The target is PTS glucose transporter subunit IIA from Bacillales.

Target sequence: MANFFKKMAQSLKGDNPAEEQQTPASQTPAEKGIGEEAFVMPIDGTVIPLTEVPDPVFAQEMMGPGFAIDPTGDTICSPVDGKVVSVFPTKHAIGLESSTGVEVLIHVGLDTVKLNGEGFDLLVKNDQPIRRGDALLKIDVAHIKANAPSAVTPVIFTNTDKEKIHLLKEGKQTQGTSGIVRVDA

Starting minibinder: MKEKYTDEELIAMLDKGVIRYSIDLNKYSKKASELMKEFNKISQKNKNIEKLKKLVEEFIKYSEKLGSDKGKKAIKIFKKVLKLYDER

In silico complex, binder last:
């Protein structure tokens, strides 16, 4: 047991091959958080509260706190500076970690695992460094709407307490717009 | 709450639990990554809810045996879905 947990911690320290792209600021202890200028809208669409998502697992915040987007665009871009930490064979979700250690999950559509990757074109790989606005995933919203219950896309903060997350804008937003959410340190 | 769930709906709920588990433990456990790969292989090839349920049950037992707090949110999702399955 003790060796398993020690091995896990050591694995985390050794799995950052992109340290050259993480400048000296990323080497100092940074307080978790994402200032409102450091988070941008990942895709054109309509911002809605997470509790309005028609999926009980998301709406009851069982995946964590956050918000959702009803997308109109065709490309999900990174909302944060950081790295890709999780990609999935079915391509319907992407996990990110900001340069400040805030974990973000983008789950495209509802029940979209059943699409087996159809309608998704993954543009990044695990451990890849990313900046705000970098393209992550191309999506076919029409295909998703035709073959799944909804294209509504939860954005979940998986390692942040709900009380630290402040949704600042709702309604129609353009990709790249800042001031959508603030995550307190 | 919906009164009954189809196999596809339950699988989609399990997938959210597997995603959550992978994210929470991916930095700490090669086992979590292996379970994610196995779950996706089964769900993509034959969508067999019984095989996926058994895999998830083994994953819960393994995580509880380890005593890791990081898997608790995913386990809560898994247990909710298994209860919904049993109530059909």
């Amino acid at each position: 047991m003790a060796n398993f947990f020690k091995k896990m911690a050591q694995s985390l320290k050794g799995d950052n091959p992109a340290e050259e792209q993480q400048t000296p600021a990323s080497q100092t202890p940074a307080e978790k958080g994402i200032g409102e200028e450091a988070f941008v809208m990942p895709i054109d669409g309509t911002v809605i509260p997470l509790t309005e998502v028609p999926d009980p697992v998301f709406a009851q915040e069982m995946m964590g706190p956050g918000f959702a987007i009803d997308p109109t665009g065709d490309t999900i871009c990174s909302p944060v500076d950081g790295k890709v930490v999780s990609v999935f064979p079915t391509k319907h979700a992407i996990g990110l970690e900001s340069s400040t250690g805030v974990e973000v999950l983008i789950h495209v559509g509802l029940d979209t695992v059943k699409l087996n990757g159809e309608g998704f074109d993954l543009l990044v790989k695990n451990d890849q460094p990313i900046r705000r606005g970098d393209a992550l995933l191309k999506i076919d919203v029409a295909h998703i709407k035709a073959n799944a219950p909804s294209a509504v896309t939860p954005v979940i903060f998986t390692n942040t307490d709900k009380e630290k997350i402040h949704l600042l804008k709702e309604g129609k937003q353009t990709q790249g717009t800042s001031g959508i959410v603030r995550v307190d340190a | 709450m919906k009164e009954k769930y189809t196999d596809e709906e339950l699988i989609a709920m399990l997938d959210k639990g597997v995603i959550r588990y992978s994210i929470d433990l991916n930095k700490y456990s090669k086992k979590a990554s292996e379970l994610m790969k196995e779950f996706n292989k089964i769900s993509q090839k034959n969508k067999n809810i019984e095989k996926l349920k058994k895999l998830v049950e083994e994953f819960i037992k393994y995580s509880e045996k380890l005593g890791s707090d990081k898997g608790k949110k995913a386990i809560k999702i898994f247990k909710k879905v298994l209860k919904l399955y049993d109530e059909r």

Every structure here, and every effect on binding, is a computer prediction rather than a measurement.

## Position 23 in helix 1

What happens when the binder takes the replacement I23→F? Predicted binding is sharply reduced. The isoleucine rests against target L105, whereas the phenylalanine finds no stable partner. The binder shifts, and two more contacts go: binder M36 against target F88, and binder K80's hydrogen bond to target Q60. The ring is probably too bulky for this spot, and the starting design remains the current lead.

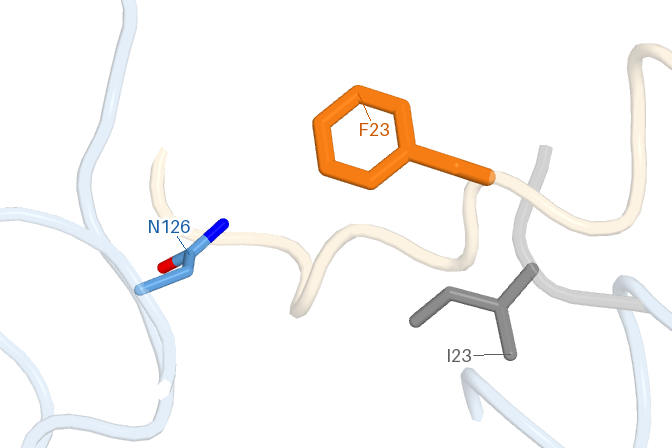
I23→F near target N126, with the old binder overlaid on the new pose, the old side chain in gray, the new one in orange and target residues in blue. Here and below, any dashes link polar atoms that lie close in one sampled model; only those that persist from model to model count as bonds in the text.

## Position 31 in helix 2

How does the binder fare with K31→I? Predicted binding improves, and this mutant becomes the current lead. The lysine has no lasting contact with the target, but isoleucine nestles against target M8 and E20. The pose adjusts, and binder K30 now meets target L12. A hydrophobic side chain likely gives the target's N-terminal helix a surface to lie on. The mutants that follow all build on I31.

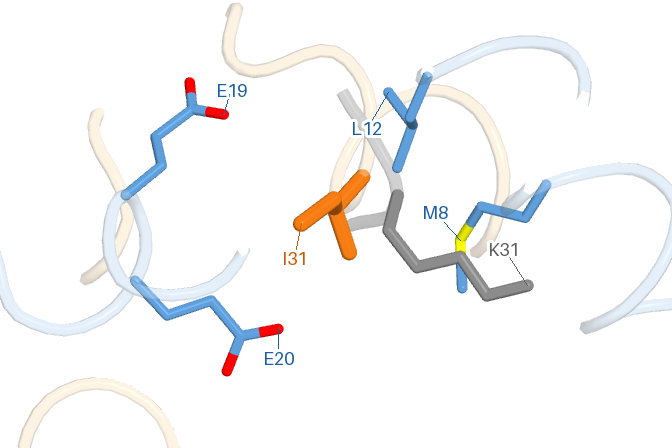
K31→I with target M8, L12, E19 and E20, the old binder overlaid on the new pose.

## Position 19 in helix 1

Does it matter if binder I19 loses one carbon, as in I19→V? The mutant is far inferior by the score. Valine touches the same target residues as isoleucine, M63, F88 and L105, and binder Y62 even gains a contact with target A9. The contacts therefore don't explain the drop, though the smaller side chain may fill this hydrophobic patch less snugly.

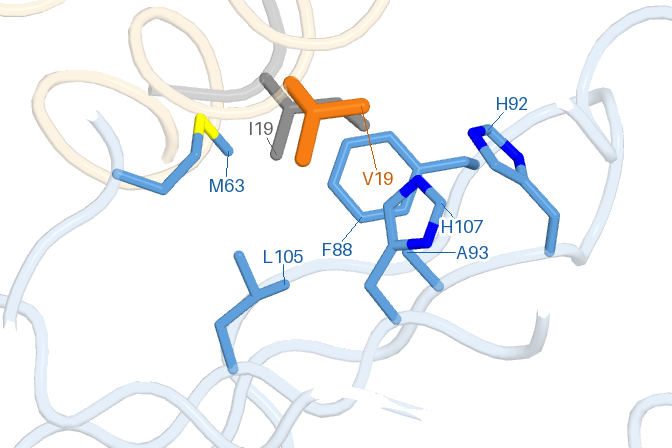
I19→V among target M63, F88, H92, L105 and H107.

## Position 59 in helix 3

What does F59→I do? Predicted binding is essentially unchanged, so the current lead stays. The binder's phenylalanine leans on target F5, while isoleucine leans on target M8. Elsewhere, binder N40 reaches target P89, and binder E9 no longer sits near the like-charged target D111. One hydrophobic contact with the N-terminal helix seems about as useful as the other.

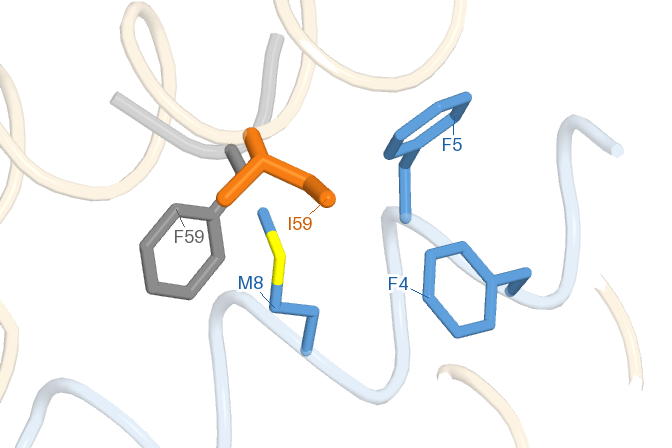
F59→I beside target F4, F5 and M8.

## Position 8 in helix 1

What comes of shortening a binder acid with E8→D? The score hardly moves, and the replacement is not kept. Glutamate forms a salt bridge with target K114, which the shorter aspartate only grazes. That charge pair appears to contribute little, as is common where water competes for both partners.

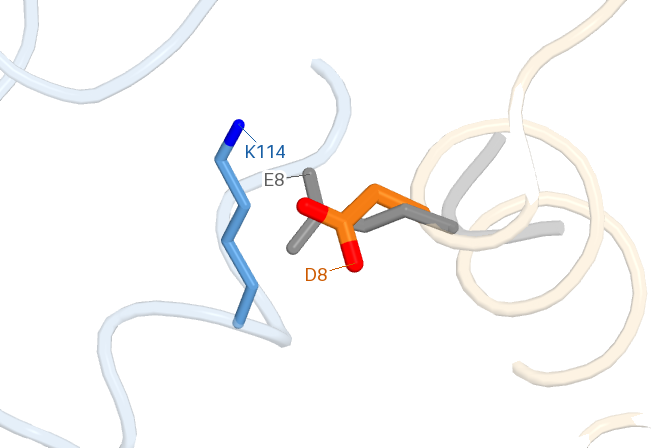
E8→D next to target K114.

## Position 24 in helix 1

How does D24→L play out? Predicted binding falls steeply. The binder's aspartate has no consistent target contact, yet with leucine in its place the binder cannot be reliably positioned on the target. No lost contact accounts for this. The aspartate may support the binder's own structure near the end of the helix.

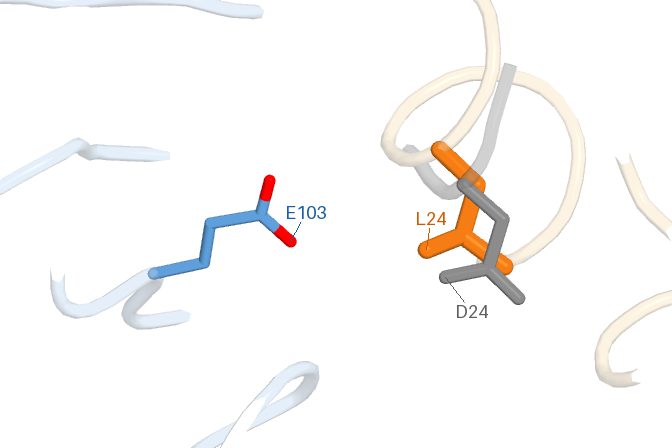
D24→L with target E103.

## Leucine at position 31

Is the binder sensitive to the isomer swap I31→L? Yes, predicted binding is reduced. Isoleucine lies against target M8 and E20. Leucine keeps M8, trades E20 for target F5 and makes a backbone hydrogen bond to target E19. The two side chains are equal in size and similarly hydrophobic, so shape presumably matters, with isoleucine's branch close to the backbone fitting better.

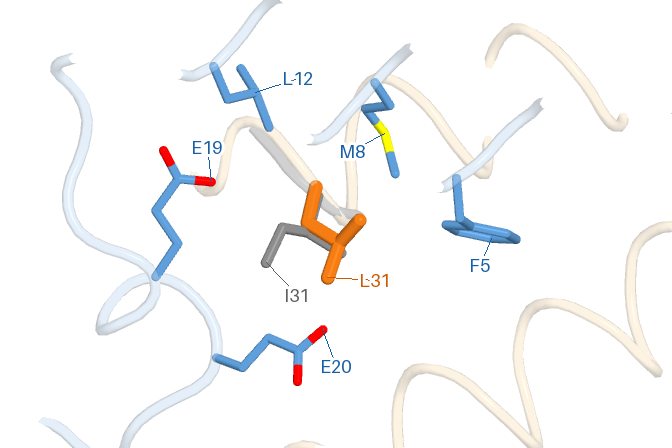
I31→L with target F5, M8, L12, E19 and E20.

## Position 80 in helix 4

What follows from the charge reversal K80→E? This mutant is inferior to the current lead by the score. The binder's lysine hydrogen-bonds to target Q60 and lies along target M62, and glutamate retains only the M62 contact. Farther off, binder K30 loses target L12 while binder F59 picks up target M8. The missing hydrogen bond may contribute, as may an added negative charge near the acidic target D55.

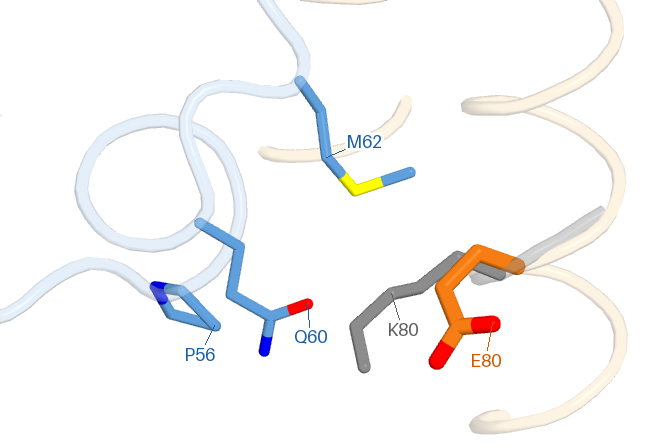
K80→E near target P56, Q60 and M62.

## Position 36 in helix 2

How does leucine compare with methionine in M36→L? Predicted binding is greatly reduced. The binder's methionine spans target F88 and P89, but leucine reaches only F88. Binder E9 also moves away from target D111, with no net benefit. A long, flexible side chain can probably follow this target loop in a way that a shorter, branched one cannot.

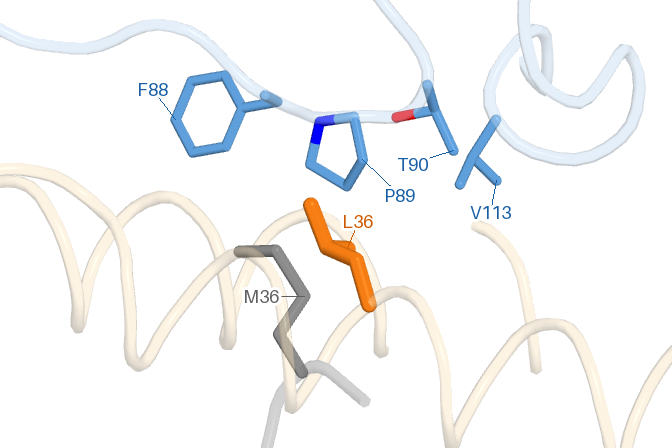
M36→L by target F88, P89, T90 and V113, with the old binder overlaid on the new pose.

## Position 28 in a loop

What is the effect of Y28→W, in the loop after the binder's first helix? By the score, the mutant is much inferior. Tyrosine holds no steady contact here, while tryptophan touches target N126 and the pose shifts. Binder K16 gains a salt bridge to target D111, and binder L55 meets target F5. However, binder D15 loses its hydrogen bond to target H92, and binder K30 leaves target L12. Accommodating the larger ring seems to cost more than the new contacts return.

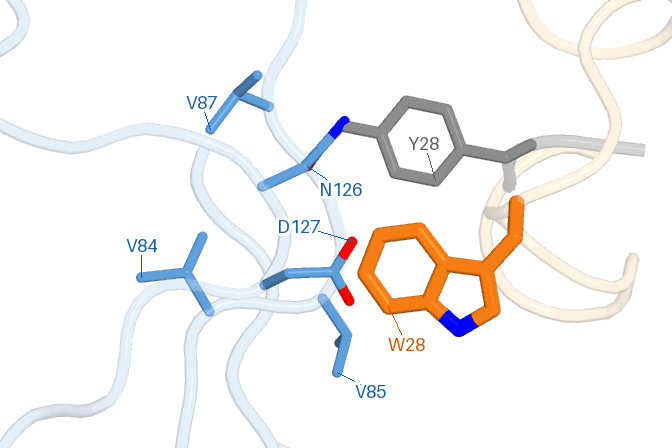
Y28→W near target V85, N126 and D127.

## Position 55 in helix 3

Where does L55→I leave the binder? Predicted binding goes down. Leucine sits against target F4, whereas isoleucine contacts target M1, and the pose moves. Binder K16 gains the salt bridge to target D111, but binder A12 loses its contact with that residue and binder E8 parts from target K114. The altered branching may change how the target's N-terminal helix is seated, with effects across the interface.

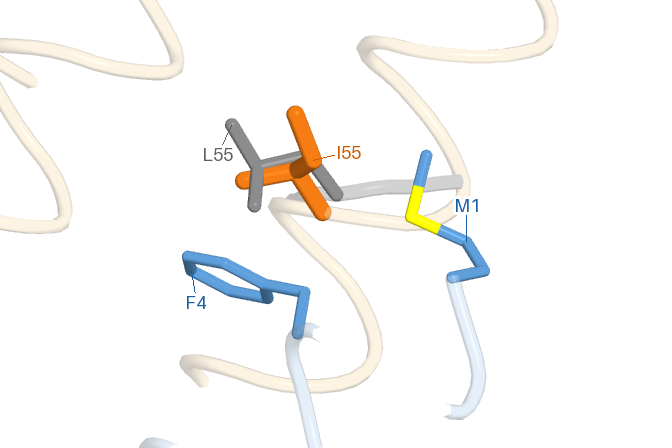
L55→I beside target M1 and F4.

## Position 20 in helix 1

What does the binder make of R20→T? Predicted binding is reduced by a wide margin. The arginine hydrogen-bonds to the backbone of target M63 and T158 and also lies against both residues. With threonine, no trustworthy pose emerges. A short side chain presumably cannot span that distance, which suggests that arginine helps anchor the helix.

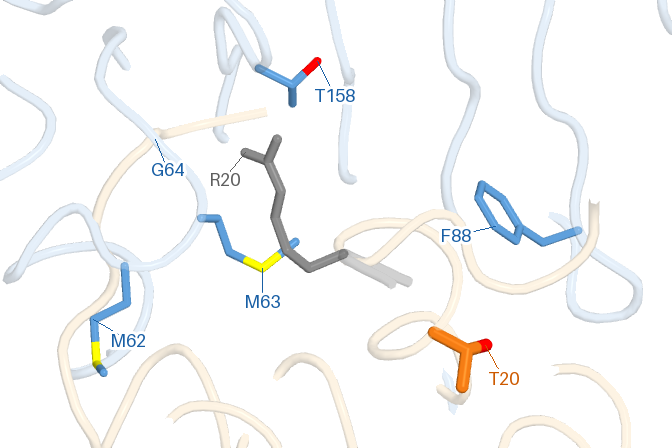
R20→T with target M62, M63, G64, F88 and T158, the mutant overlaid on the earlier design's pose.

## Position 16 in helix 1

What changes with K16→F? The mutant comes out inferior by the score. The binder's lysine forms a salt bridge with target D55 and runs along target V57, F58 and M63. Phenylalanine touches all of these and adds target H107, but cannot form the salt bridge. Elsewhere, binder Y62 gains target A9 and binder K30 loses target L12. More contacts need not mean a better fit, and the rigid ring may be too large for the space.

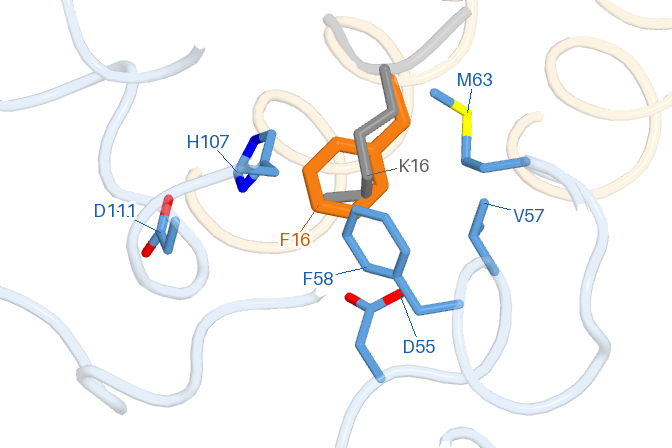
K16→F among target D55, V57, F58, M63 and H107.

## Position 66 in helix 3

Does L66→M make a difference? Predicted binding stays about the same, and the current lead keeps its leucine. That binder residue rests on target P17, which methionine merely brushes. Loosening this contact costs nothing evident, so it is probably peripheral.

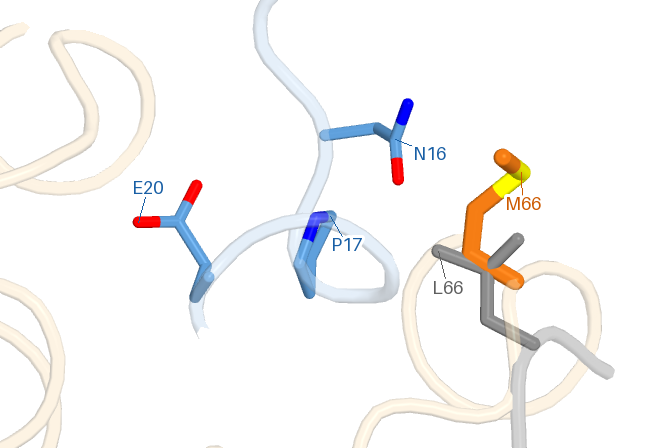
L66→M near target N16, P17 and E20.

## Position 54 in helix 3

How does the binder respond to K54→L? Predicted binding is reduced. The lysine only skims target M1, and leucine makes no lasting contact. The larger changes are remote: binder K16 gains the salt bridge to target D111, while binder A12 leaves D111 and binder D15 loses its hydrogen bond to target H92. The local contacts don't explain the result, which may be an indirect effect on how helix 1 sits.

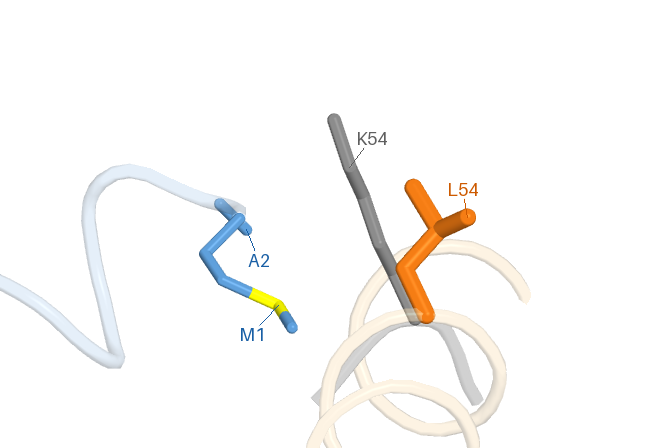
K54→L next to target M1 and A2.

## Position 77 in helix 4

What results from I77→T? The score puts this mutant far below the current lead. The binder's isoleucine covers target V57, M62 and M63, while threonine holds on to M62 alone. Binder M36 also loses target P89. A smaller, more polar side chain likely leaves this hydrophobic surface poorly covered.

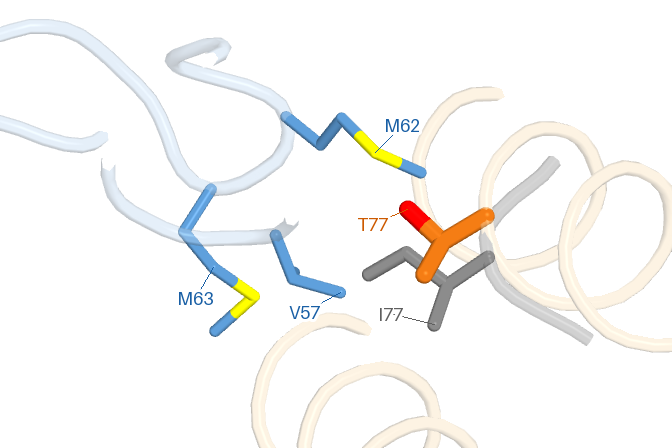
I77→T against target V57, M62 and M63.

## Leucine at position 16

How does K16→L compare with the current lead? It is superior by the score and takes over as the current lead, retaining I31. Binder L16 gives up the lysine's salt bridge to target D55, keeps the contacts with target V57, F58 and M63, and adds target H107. Phenylalanine also reached H107, yet reduced predicted binding. The likely lesson is that this largely hydrophobic site can do without the charge, provided the side chain has a suitable size and shape.

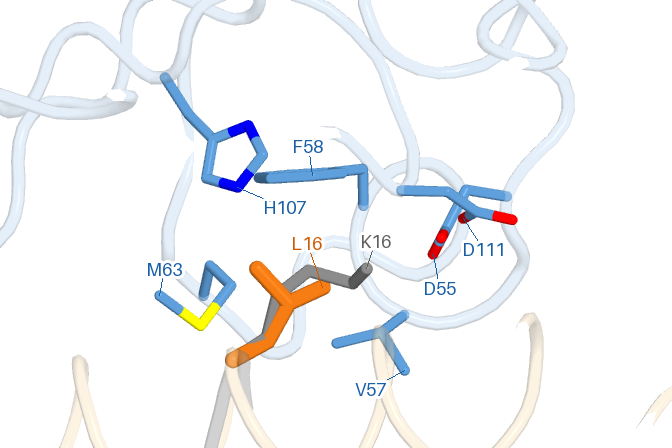
K16→L among target D55, V57, F58, M63 and H107.

## Serine at position 20

What does R20→S do to the binder now that it carries L16? Predicted binding declines. Serine scarcely reaches target M63, and the arginine's hydrogen bonds to the backbone of target M63 and T158 disappear. Binder K73 steps in to bond with the backbone of both, and binder Y21 bonds to target E20, but binder I77 loses target M63. The compensation appears only partial. As with threonine, a short side chain seems unable to do arginine's job.

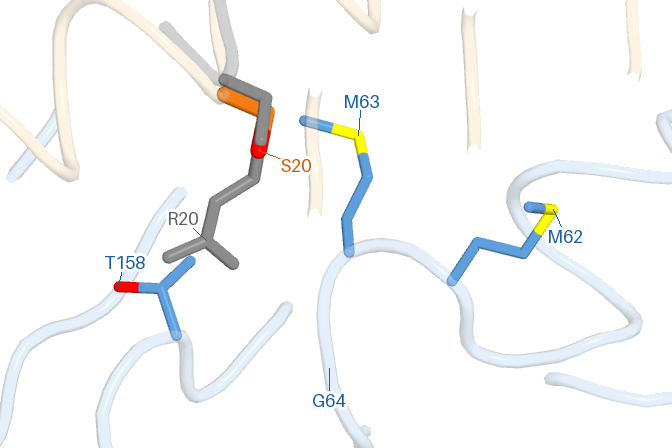
R20→S with target M62, M63, G64 and T158.

## The resulting design

The best design overall carries K16→L/K31→I. Its predicted binding is greatly improved over the start, and its interface is modelled with confidence.

Final sequence: MKEKYTDEELIAMLDLGVIRYSIDLNKYSKIASELMKEFNKISQKNKNIEKLKKLVEEFIKYSEKLGSDKGKKAIKIFKKVLKLYDER

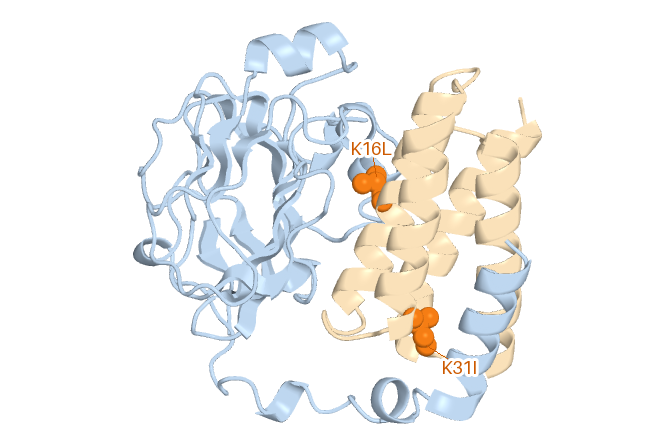
The final complex, with the target in pale blue, the binder in pale orange and the side chains that differ from the start as orange spheres.

## What this target wants

The predictions favor a closely fitted hydrophobic core around target V57, F58, M62, M63, F88 and L105. On the binder, that means leucine at 16, isoleucine at 19, 23 and 77, and a long, flexible methionine at 36. Among polar residues, they favor arginine at binder position 20, which reaches the backbone of target M63 and T158, and lysine over glutamate at 80.

The target's N-terminal helix offers a second modelled surface, best served by binder I31 against target M8 and L12 and binder L55 against target F4. Binder positions 8, 59 and 66 tolerate the conservative replacements tried.

The predictions disfavor larger rings at binder positions 16, 23 and 28, shorter side chains at 19, 20, 36 and 77, and exchanges between leucine and isoleucine at 31 and 55. They also disfavor leucine in place of binder D24 or K54, although those residues make little or no target contact. Hydrophobic side chains are predicted to help only where their shape matches the target surface.